Designing a Nanobody Against a DUF721 Domain-Containing Protein

The target is a DUF721 domain-containing protein from Bacteroidota.

Target sequence: MKFNLEEFKRSSDNQPLKEVMERMFHVYRLESKLQEVDLIEAWPKLMGPAVAHRTQKIFLKGSVLHVQIDSSVAREELAKGKQIIIDRLNTYAGKTLISDLWFS

Starting nanobody, numbered sequentially along the chain: QVQLVETGGGLVQAGGSLRLSCAASGNISLIFYMGWYRQAPGKQRELVAAIWLFGTAEYADSVQGRFTISRDNAKNAVYLQMNSLTPEDTAVYFCNAETLGLTPDDDARDYWGQGTQVTVSS

This is the structural model for those sequences.
């Protein structure tokens, strides 16, 4: 029932904007998830089996890659090499995807 | 082509010492992790000691305090000083080195030596 011009105007102004924002938000979430999957797959390839074996969980939160490492020795060394790893991950991605690493 | 060359194995009496050396040859990317593994007959290969690029070392509980690992980054070499040896230390010792990938076409690689026998007599 869209016969009232005033009601139609407000409805039209509100609905198209909301739908556009929801689609953009959905695309952003899909892109972030695909980037996370690519980083999880890249990690063992770039860091090697010693690091991969000690890696429990990887997830991306914004531009910060979170990596759960179950060895305090490995965690300490990875923290010392943080910038080398960030640079390597961004080179692999072909863009500046990661601004920081968080080892836990 | 990268090759790891191990030296220093042999026969030693209990309570004695040995020093293992391993050097990587060839054109090598950055070596992030170097280590020694050992395998006794009928057992699985186990980590003995490892040393990371920035010098942090780790040891198996069974060798802590008796073995010391060190590395020379300029020579791409790793050393294992083994003191207070016991017959339970008898095994083939393998050198391991792992590189980081430095370019999009250069994945991390893992290299192993051929192994050197260490035999500790009682």
């Amino acid at each position: 029932m869209k016969f009232n011009l005033e009601e139609f105007k407000r409805s039209s102004d509100n609905q198209p904007l909301k739908e556009v924002m929801e689609r953009m938000f959905h695309v952003y979430r899909l892109e972030s998830k695909l980037q996370e999957v690519d980083l999880i797959e890249a990690w063992p390839k770039l860091m090697g089996p010693a690091v991969a074996h000690r890696t429990q969980k990887i997830f991306l939160k914004g531009s910060v890659l979170h990596v759960q490492i179950d060895s305090s020795v490995a965690r300490e060394e990875l923290a010392k090499g943080k910038q080398i790893i960030i640079d390597r991950l961004n080179t692999y991605a072909g863009k500046t995807l990661i601004s920081d690493l968080w080892f836990s | 082509q990268v090759q790891l060359v191990e030296t220093g194995g042999g026969l030693v009496q209990a309570g004695g010492s040995l020093r293992l050396s391993c050097a990587a040859s060839g054109n090598i990317s950055l070596i992030f992790y170097m280590g020694w593994y050992r395998q006794a007959p009928g057992k699985q290969r186990e980590l003995v000691a490892a040393i990371w690029l920035f010098g942090t070392a780790e040891y198996a509980d069974s060798v802590q305090g008796r073995f010391t690992i060190s590395r020379d980054n300029a020579k791409n070499a790793v050393y294992l000083q083994m003191n207070s040896l016991t017959p339970e230390d008898t095994a083939v010792y393998f050198c391991n080195a792992e590189t980081l990938g430095l370019t999009p076409d250069d994945d991390a690689r893992d290299y192993w030596g051929q192994g050197t026998q260490v035999t500790v007599s009682s």

All structures and binding outcomes described here are computed predictions, not measurements.

Round 1 combines F54S in CDR2 with G101S in CDR3, and predicted affinity falls sharply. In the starting nanobody, which serves as the first template, Phe54 lies against the target's Glu77, Lys80 and Gly81, and its backbone hydrogen bonds to Glu77. Gly101 makes backbone hydrogen bonds to the target's Leu46 and Arg88. Serine cannot cover the surface that an aromatic ring does, and it allows fewer backbone conformations than glycine. Either mutation could be responsible, and the variant has no reliable binding pose to help decide. The template is unchanged.

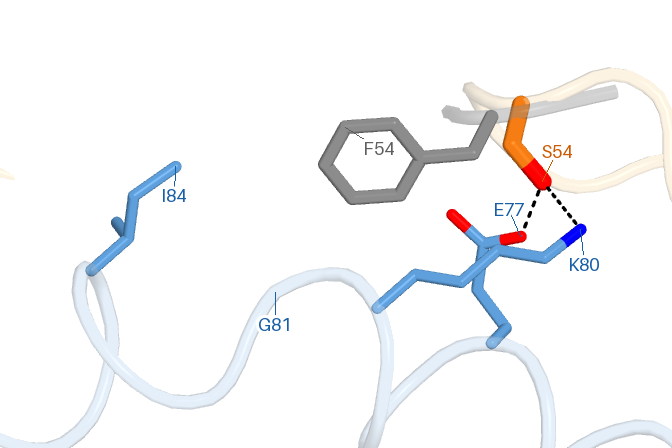
F54S beside target residues Glu77, Lys80, Gly81 and Ile84, with the old side chain in gray, the new one in orange and the target's residues in blue. Dashes in these pictures mark polar contacts in a single prediction; a bond that most other predictions lack is treated as absent in the text.

Round 2 pairs E58K in CDR2 with A108S in CDR3. The variant scores far below the template, and its position on the target is uncertain. The nanobody's Glu58 forms a salt bridge with the target's Arg54 and rests against Val73, so a lysine here would put one positive charge beside another. Ala108 bonds to the target's Lys45 through its backbone, which serine could in principle also do. The charge reversal is the likelier cause on chemical grounds, although this round does not separate the two.

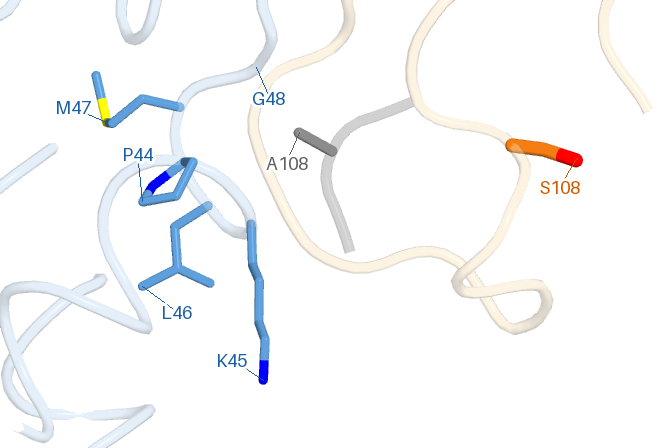
A108S, with the variant laid onto the template's pose, near target residues Pro44 through Gly48.

In round 3, the CDR3 mutation L100S is computed to be unfavorable. Leu100 packs against the target's Met47, whereas the small, polar serine only grazes Leu46. CDR2 also adjusts: Leu53 gains a backbone hydrogen bond to the target's Glu77 as Thr56 loses one, while Phe54 reaches the target's Ile84 and Thr56 its Glu76. These gains apparently do not make up for the lost hydrophobic contact, and leucine stays.

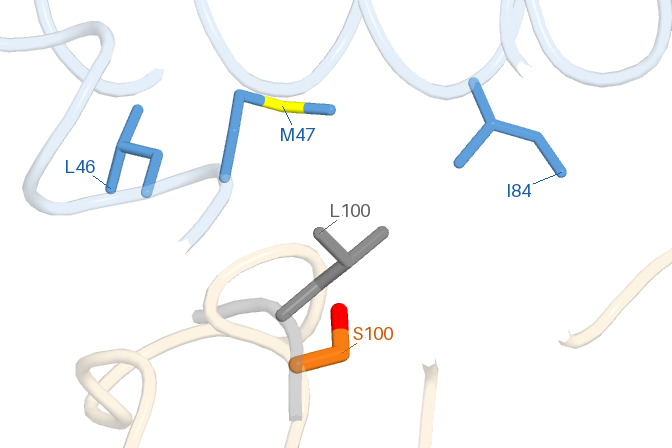
L100S with target residues Leu46, Met47 and Ile84.

Round 4 introduces T56N in CDR2, and predicted affinity rises. Thr56 packs against the target's Val73 and Glu77 and hydrogen bonds to Glu77 through both its side chain and its backbone. Asn56 keeps a hydrogen bond to Glu77 but lies against Glu76 instead, and the nanobody's Leu53 gains a backbone hydrogen bond to Glu77. An amide is a good hydrogen bond donor and plausibly suits this acidic stretch of helix. Similar contacts with Glu76 and Glu77 appeared in round 3, however, so they do not guarantee a gain by themselves. The T56N variant becomes the template.

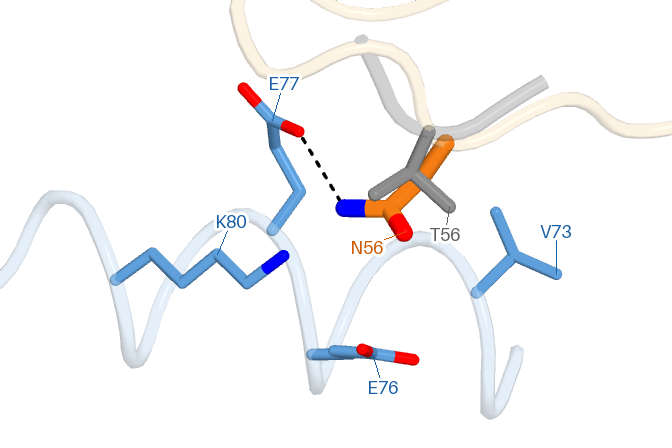
T56N with target residues Val73, Glu76, Glu77 and Lys80.

Round 5 makes Y33K in CDR1 together with N56D. This variant is predicted to bind much more weakly, and no dependable pose emerges. Lysine replaces a ring that rests on the target's Ala50 with a flexible, charged chain. Aspartate has nearly the shape of asparagine, but it gives up the donor group and brings a negative charge toward the target's Glu76 and Glu77. Both are plausible liabilities, and neither is kept.

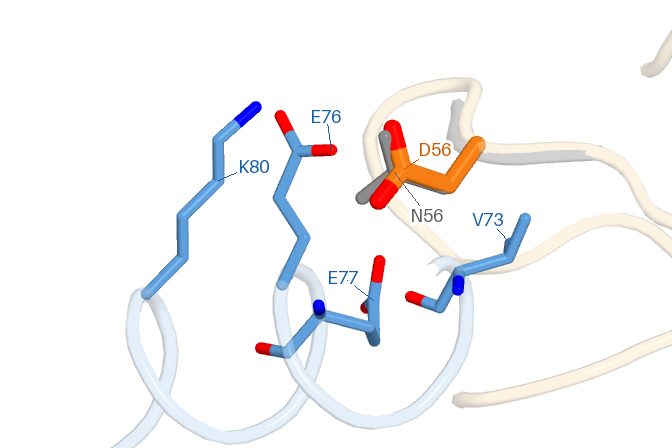
N56D, with the variant laid onto the template's pose, near target residues Val73, Glu76, Glu77 and Lys80.

Round 6 combines two CDR2 mutations, W52Y and N56T, and predicted affinity drops steeply. In the template, Trp52 spans the target's Ala50, Val51 and Arg54 on one helical stretch and Ala74 and Glu77 on another. Tyrosine offers a smaller ring to this broad site, while N56T undoes the mutation adopted in round 4. The variant cannot be placed on the target with confidence, and the loss cannot be divided between its mutations.

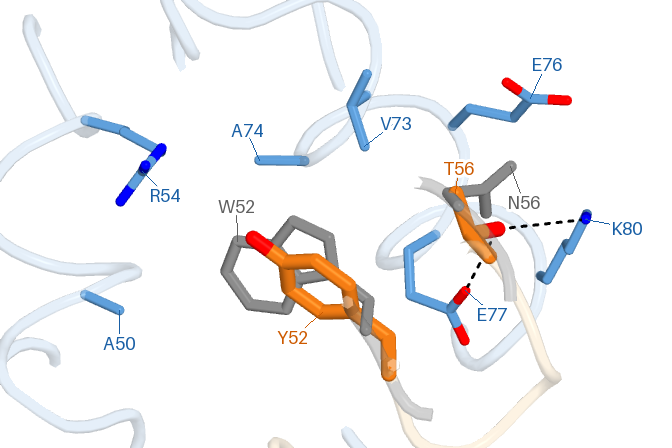
W52Y and N56T with target residues including Ala50, Arg54, Ala74, Glu76 and Glu77.

In round 7, Y33M alone scores below the template. The nanobody's Tyr33 packs against the target's Ala50, but methionine makes only marginal contact there. Methionine is hydrophobic, so the result suggests that shape matters too: a flat, rigid ring may cover the small alanine better than a flexible chain can. Tyr33 is retained.

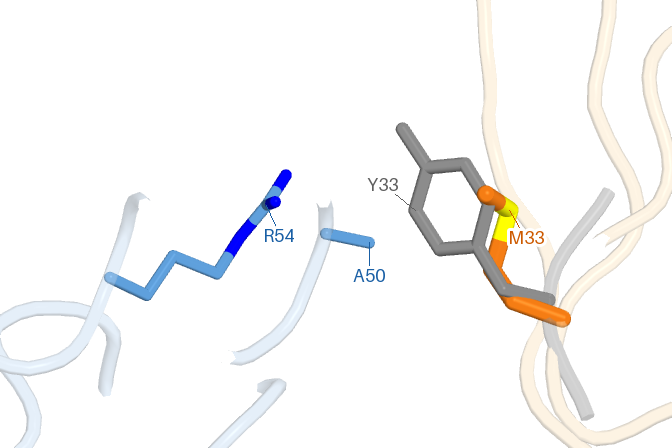
Y33M with target residues Ala50 and Arg54.

Round 8 tests E98F in CDR3, which is computed to be strongly unfavorable. Glu98 lies against the target's Pro49 and Ala50 and hydrogen bonds to the backbone of Ala50. Phenylalanine cannot make that bond and settles against Leu46, Met47 and Gly48 instead.

The effects spread across the interface. The nanobody's Phe32 loses the target's Val51 and picks up Met47, Trp52 loses Arg54, and Leu53 no longer bonds to Glu77. New contacts form as well, with the nanobody's Leu30 reaching Ile84 and Tyr33 bonding to the Ala50 backbone. Glu98 thus appears to be a polar anchor that keeps the loops in register, a role that extra hydrophobic surface does not fill. It remains in the template.

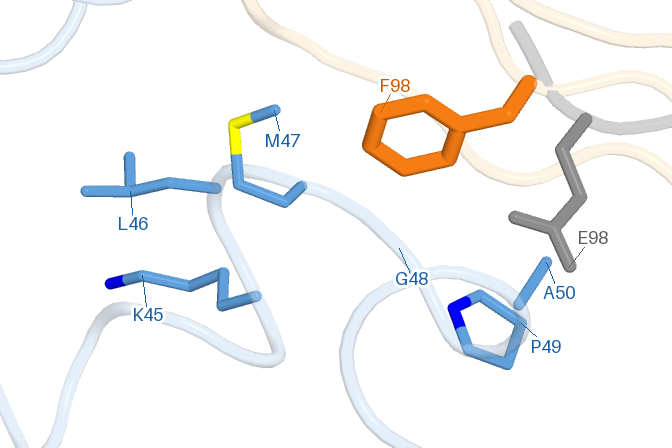
E98F with target residues Lys45 through Ala50.

Round 9 changes neighboring CDR3 residues with D106E and D107F, and the variant is predicted to bind more tightly. Position 106 makes a backbone hydrogen bond to the target's Arg88 both before and after. At position 107, aspartate touches only the target's Lys45, while phenylalanine packs against Lys45, Leu46 and Tyr92. A leucine, a tyrosine and the hydrocarbon part of a lysine make a natural setting for an aromatic ring. Relative to the template, the nanobody's Thr103 also gains a backbone hydrogen bond to Arg88, and Leu100 loses contact with that residue. The contacts point toward Phe107, but this round alone cannot assign the credit. Both mutations join Asn56 in the new template.

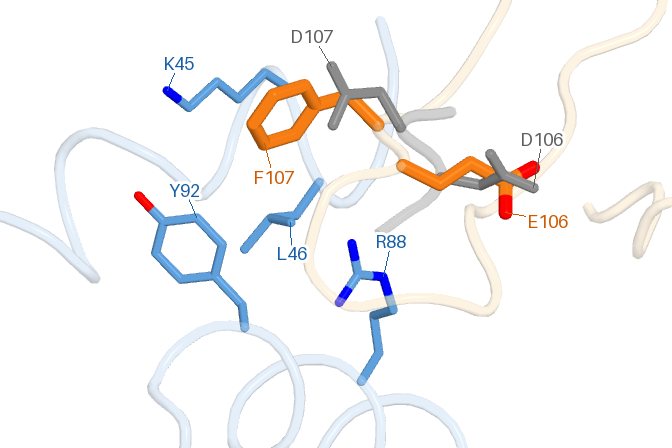
D106E and D107F with target residues Lys45, Leu46, Arg88 and Tyr92.

In round 10, W52K scores far below the template and yields no credible pose. Lysine might seem a suitable partner for the target's Glu77, but the site that Trp52 occupies also includes the nonpolar Ala50, Val51 and Ala74 and the positive Arg54. A narrow, charged chain probably leaves much of this surface uncovered and may be repelled by the arginine. Tryptophan stays.

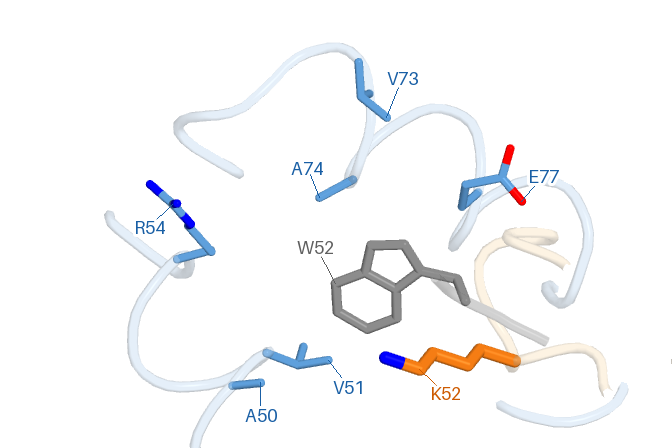
W52K with target residues Ala50, Val51, Arg54, Val73, Ala74 and Glu77.

Round 11 brings together Y33F and E58R, and predicted affinity falls a long way. Phe33 still packs against the target's Ala50, as tyrosine does. Glu58 in the current template has a salt bridge to the target's Arg54, a hydrogen bond to Ser71 and a contact with Val73. Arg58 loses all of these and places its positive charge near Arg54, while elsewhere the nanobody's Leu30 gains contact with the target's Ile84. Repulsion at position 58 would fit both this round and round 2, although each includes a second mutation. The template is unchanged.

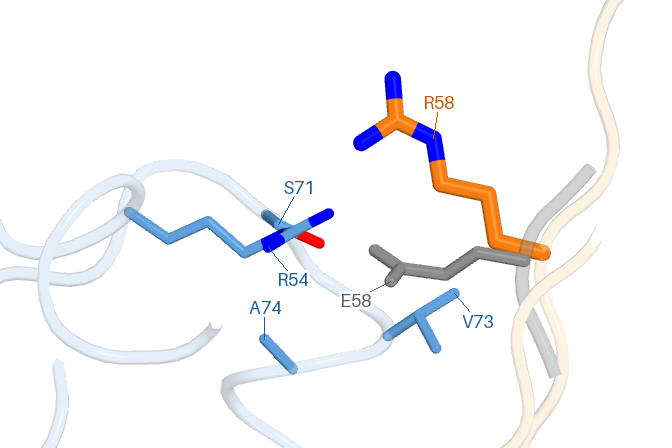
E58R with target residues Arg54, Ser71, Val73 and Ala74.

Round 12 makes F107S, which is computed to be unfavorable. Serine keeps contact with the target's Lys45 but does not reach Leu46 or Tyr92. The surrounding loop rearranges, with Thr103 and Glu106 losing their backbone hydrogen bonds to the target's Arg88 and Pro104 leaving Thr91. In exchange, the nanobody's Gly101 bonds to the Leu46 backbone, Leu100 meets Arg88 and Phe32 meets Glu77. The ring at 107 may therefore help position CDR3 as well as supply packing of its own.

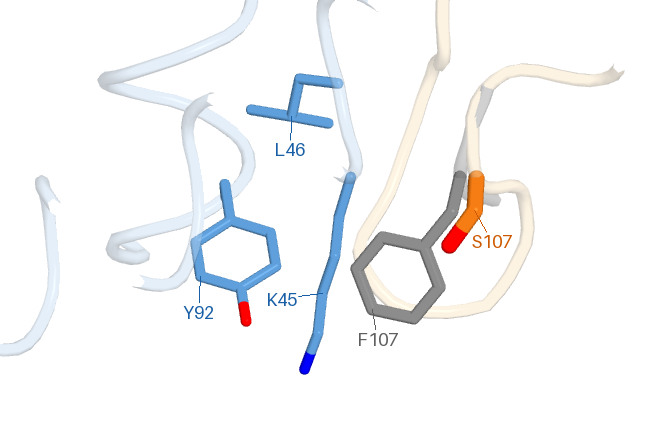
F107S with target residues Lys45, Leu46 and Tyr92.

With F107D in round 13, the nanobody is predicted to bind more weakly than the template. Aspartate makes no lasting contact with the target, and Glu106 again loses its backbone hydrogen bond to the target's Arg88. Because this variant restores the original residue at 107 while keeping Glu106, it isolates the contribution of the phenylalanine. The gain in round 9 appears to depend on that ring, and any separate benefit from D106E remains unproven.

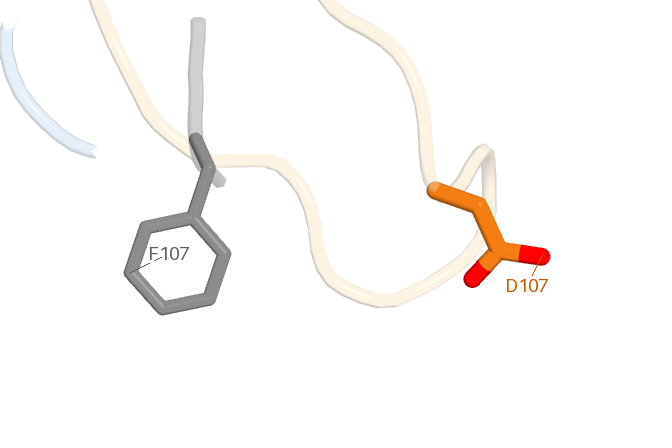
F107D, with the template laid onto the variant's pose and no target residue near enough to be drawn.

Round 14 tries F107A, and predicted affinity falls. Like serine, alanine touches only the target's Lys45. Thr103 and Glu106 lose their bonds to the target's Arg88, and Pro104 moves from Thr91 to Tyr92. The Gly101 bond to Leu46 and the Phe32 contact with Glu77 seen in round 12 also appear. Since a small nonpolar residue falls short just as the polar and acidic ones do, the site seems to need enough bulk to reach Leu46 and Tyr92. Phe107 is retained.

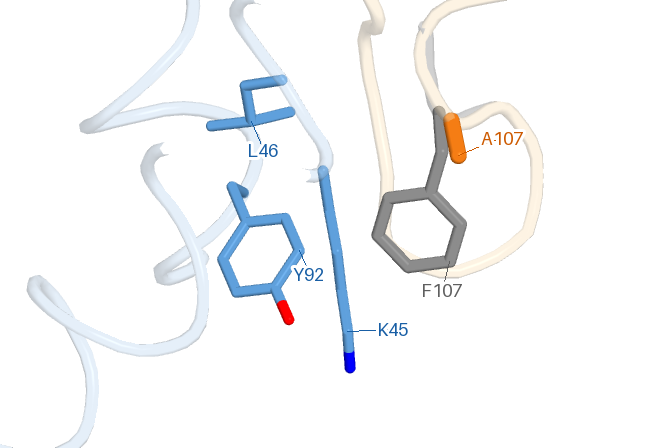
F107A with target residues Lys45, Leu46 and Tyr92.

In round 15, N56R leaves predicted affinity essentially unchanged. Where Asn56 touches the target's Glu76 and hydrogen bonds to Glu77, arginine forms a salt bridge with Glu76, packs against Val73 and Glu77, and bonds to Glu77 through its backbone. The nanobody's Gly55 adds a backbone hydrogen bond to Glu77, while Phe32 loses the target's Val51. The added contacts bring no net gain, perhaps because the lost packing and the cost of ordering and desolvating an arginine offset them. The template keeps Asn56.

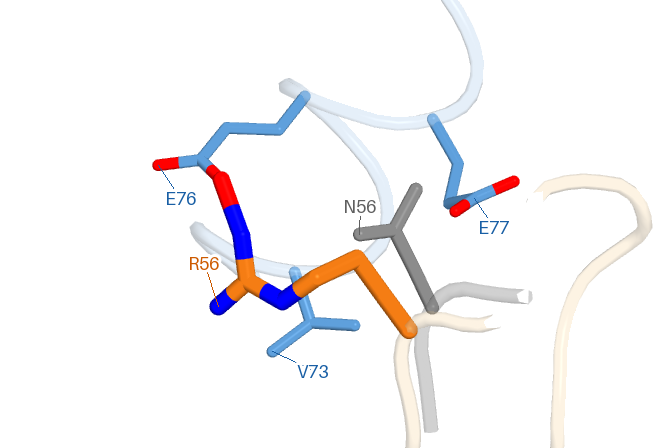
N56R with target residues Val73, Glu76 and Glu77.

Round 16 makes W52Y on its own, and the variant scores below the template. Tyrosine hydrogen bonds to the target's Arg54 and packs against Val73, Ala74 and Glu77, and the nanobody's Phe32 also gains contact with Glu77. However, the smaller ring no longer reaches Ala50 or Val51, and the new hydrogen bond apparently does not repay that loss. The decline is milder than with lysine in round 10, which suggests that an aromatic ring preserves part of what tryptophan provides.

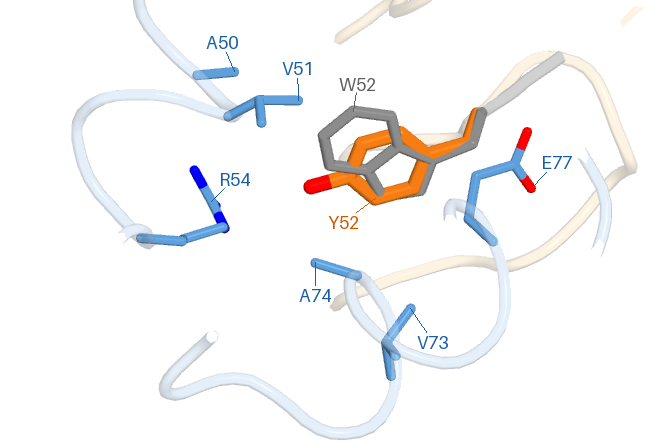
W52Y with target residues Ala50, Val51, Arg54, Val73, Ala74 and Glu77.

The best design overall is the template established in round 9, carrying T56N, D106E and D107F. It is predicted to bind far more tightly than the starting nanobody, and its interface is modelled with moderate confidence.

Final nanobody sequence: QVQLVETGGGLVQAGGSLRLSCAASGNISLIFYMGWYRQAPGKQRELVAAIWLFGNAEYADSVQGRFTISRDNAKNAVYLQMNSLTPEDTAVYFCNAETLGLTPDEFARDYWGQGTQVTVSS

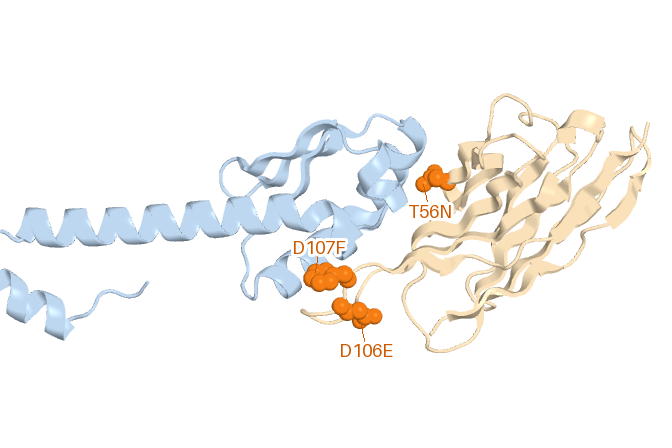
The whole final complex, with the target in pale blue, the nanobody in pale orange and the side chains that differ from the start as orange spheres.

Against this target, the predictions favor large nonpolar side chains on its helical surfaces. Nanobody position 52 does best with tryptophan, which bridges from the target's Ala50 and Val51 to Ala74 and Glu77. Position 107 does best with phenylalanine against the target's Lys45, Leu46 and Tyr92, while Tyr33 covers Ala50 and Leu100 covers Met47. The nanobody's Phe32 and Phe54 add packing along the target's Val51, Leu78 and the stretch from Glu77 to Ile84, although neither is tested alone.

Among polar contacts, the predictions favor glutamate at nanobody position 98 to bond to the target's Ala50 backbone, and asparagine or arginine at 56 beside the target's Glu76 and Glu77. They also support keeping Glu58 opposite the target's Arg54 and a CDR3 backbone able to bond to Lys45 and Arg88. They argue against shrinking the side chains at 52, 100 and 107, exchanging the ring at 33 for a flexible chain, or putting phenylalanine at 98. A positive charge at 58 or a negative charge at 56 also looks best avoided, though that evidence comes only from paired mutations.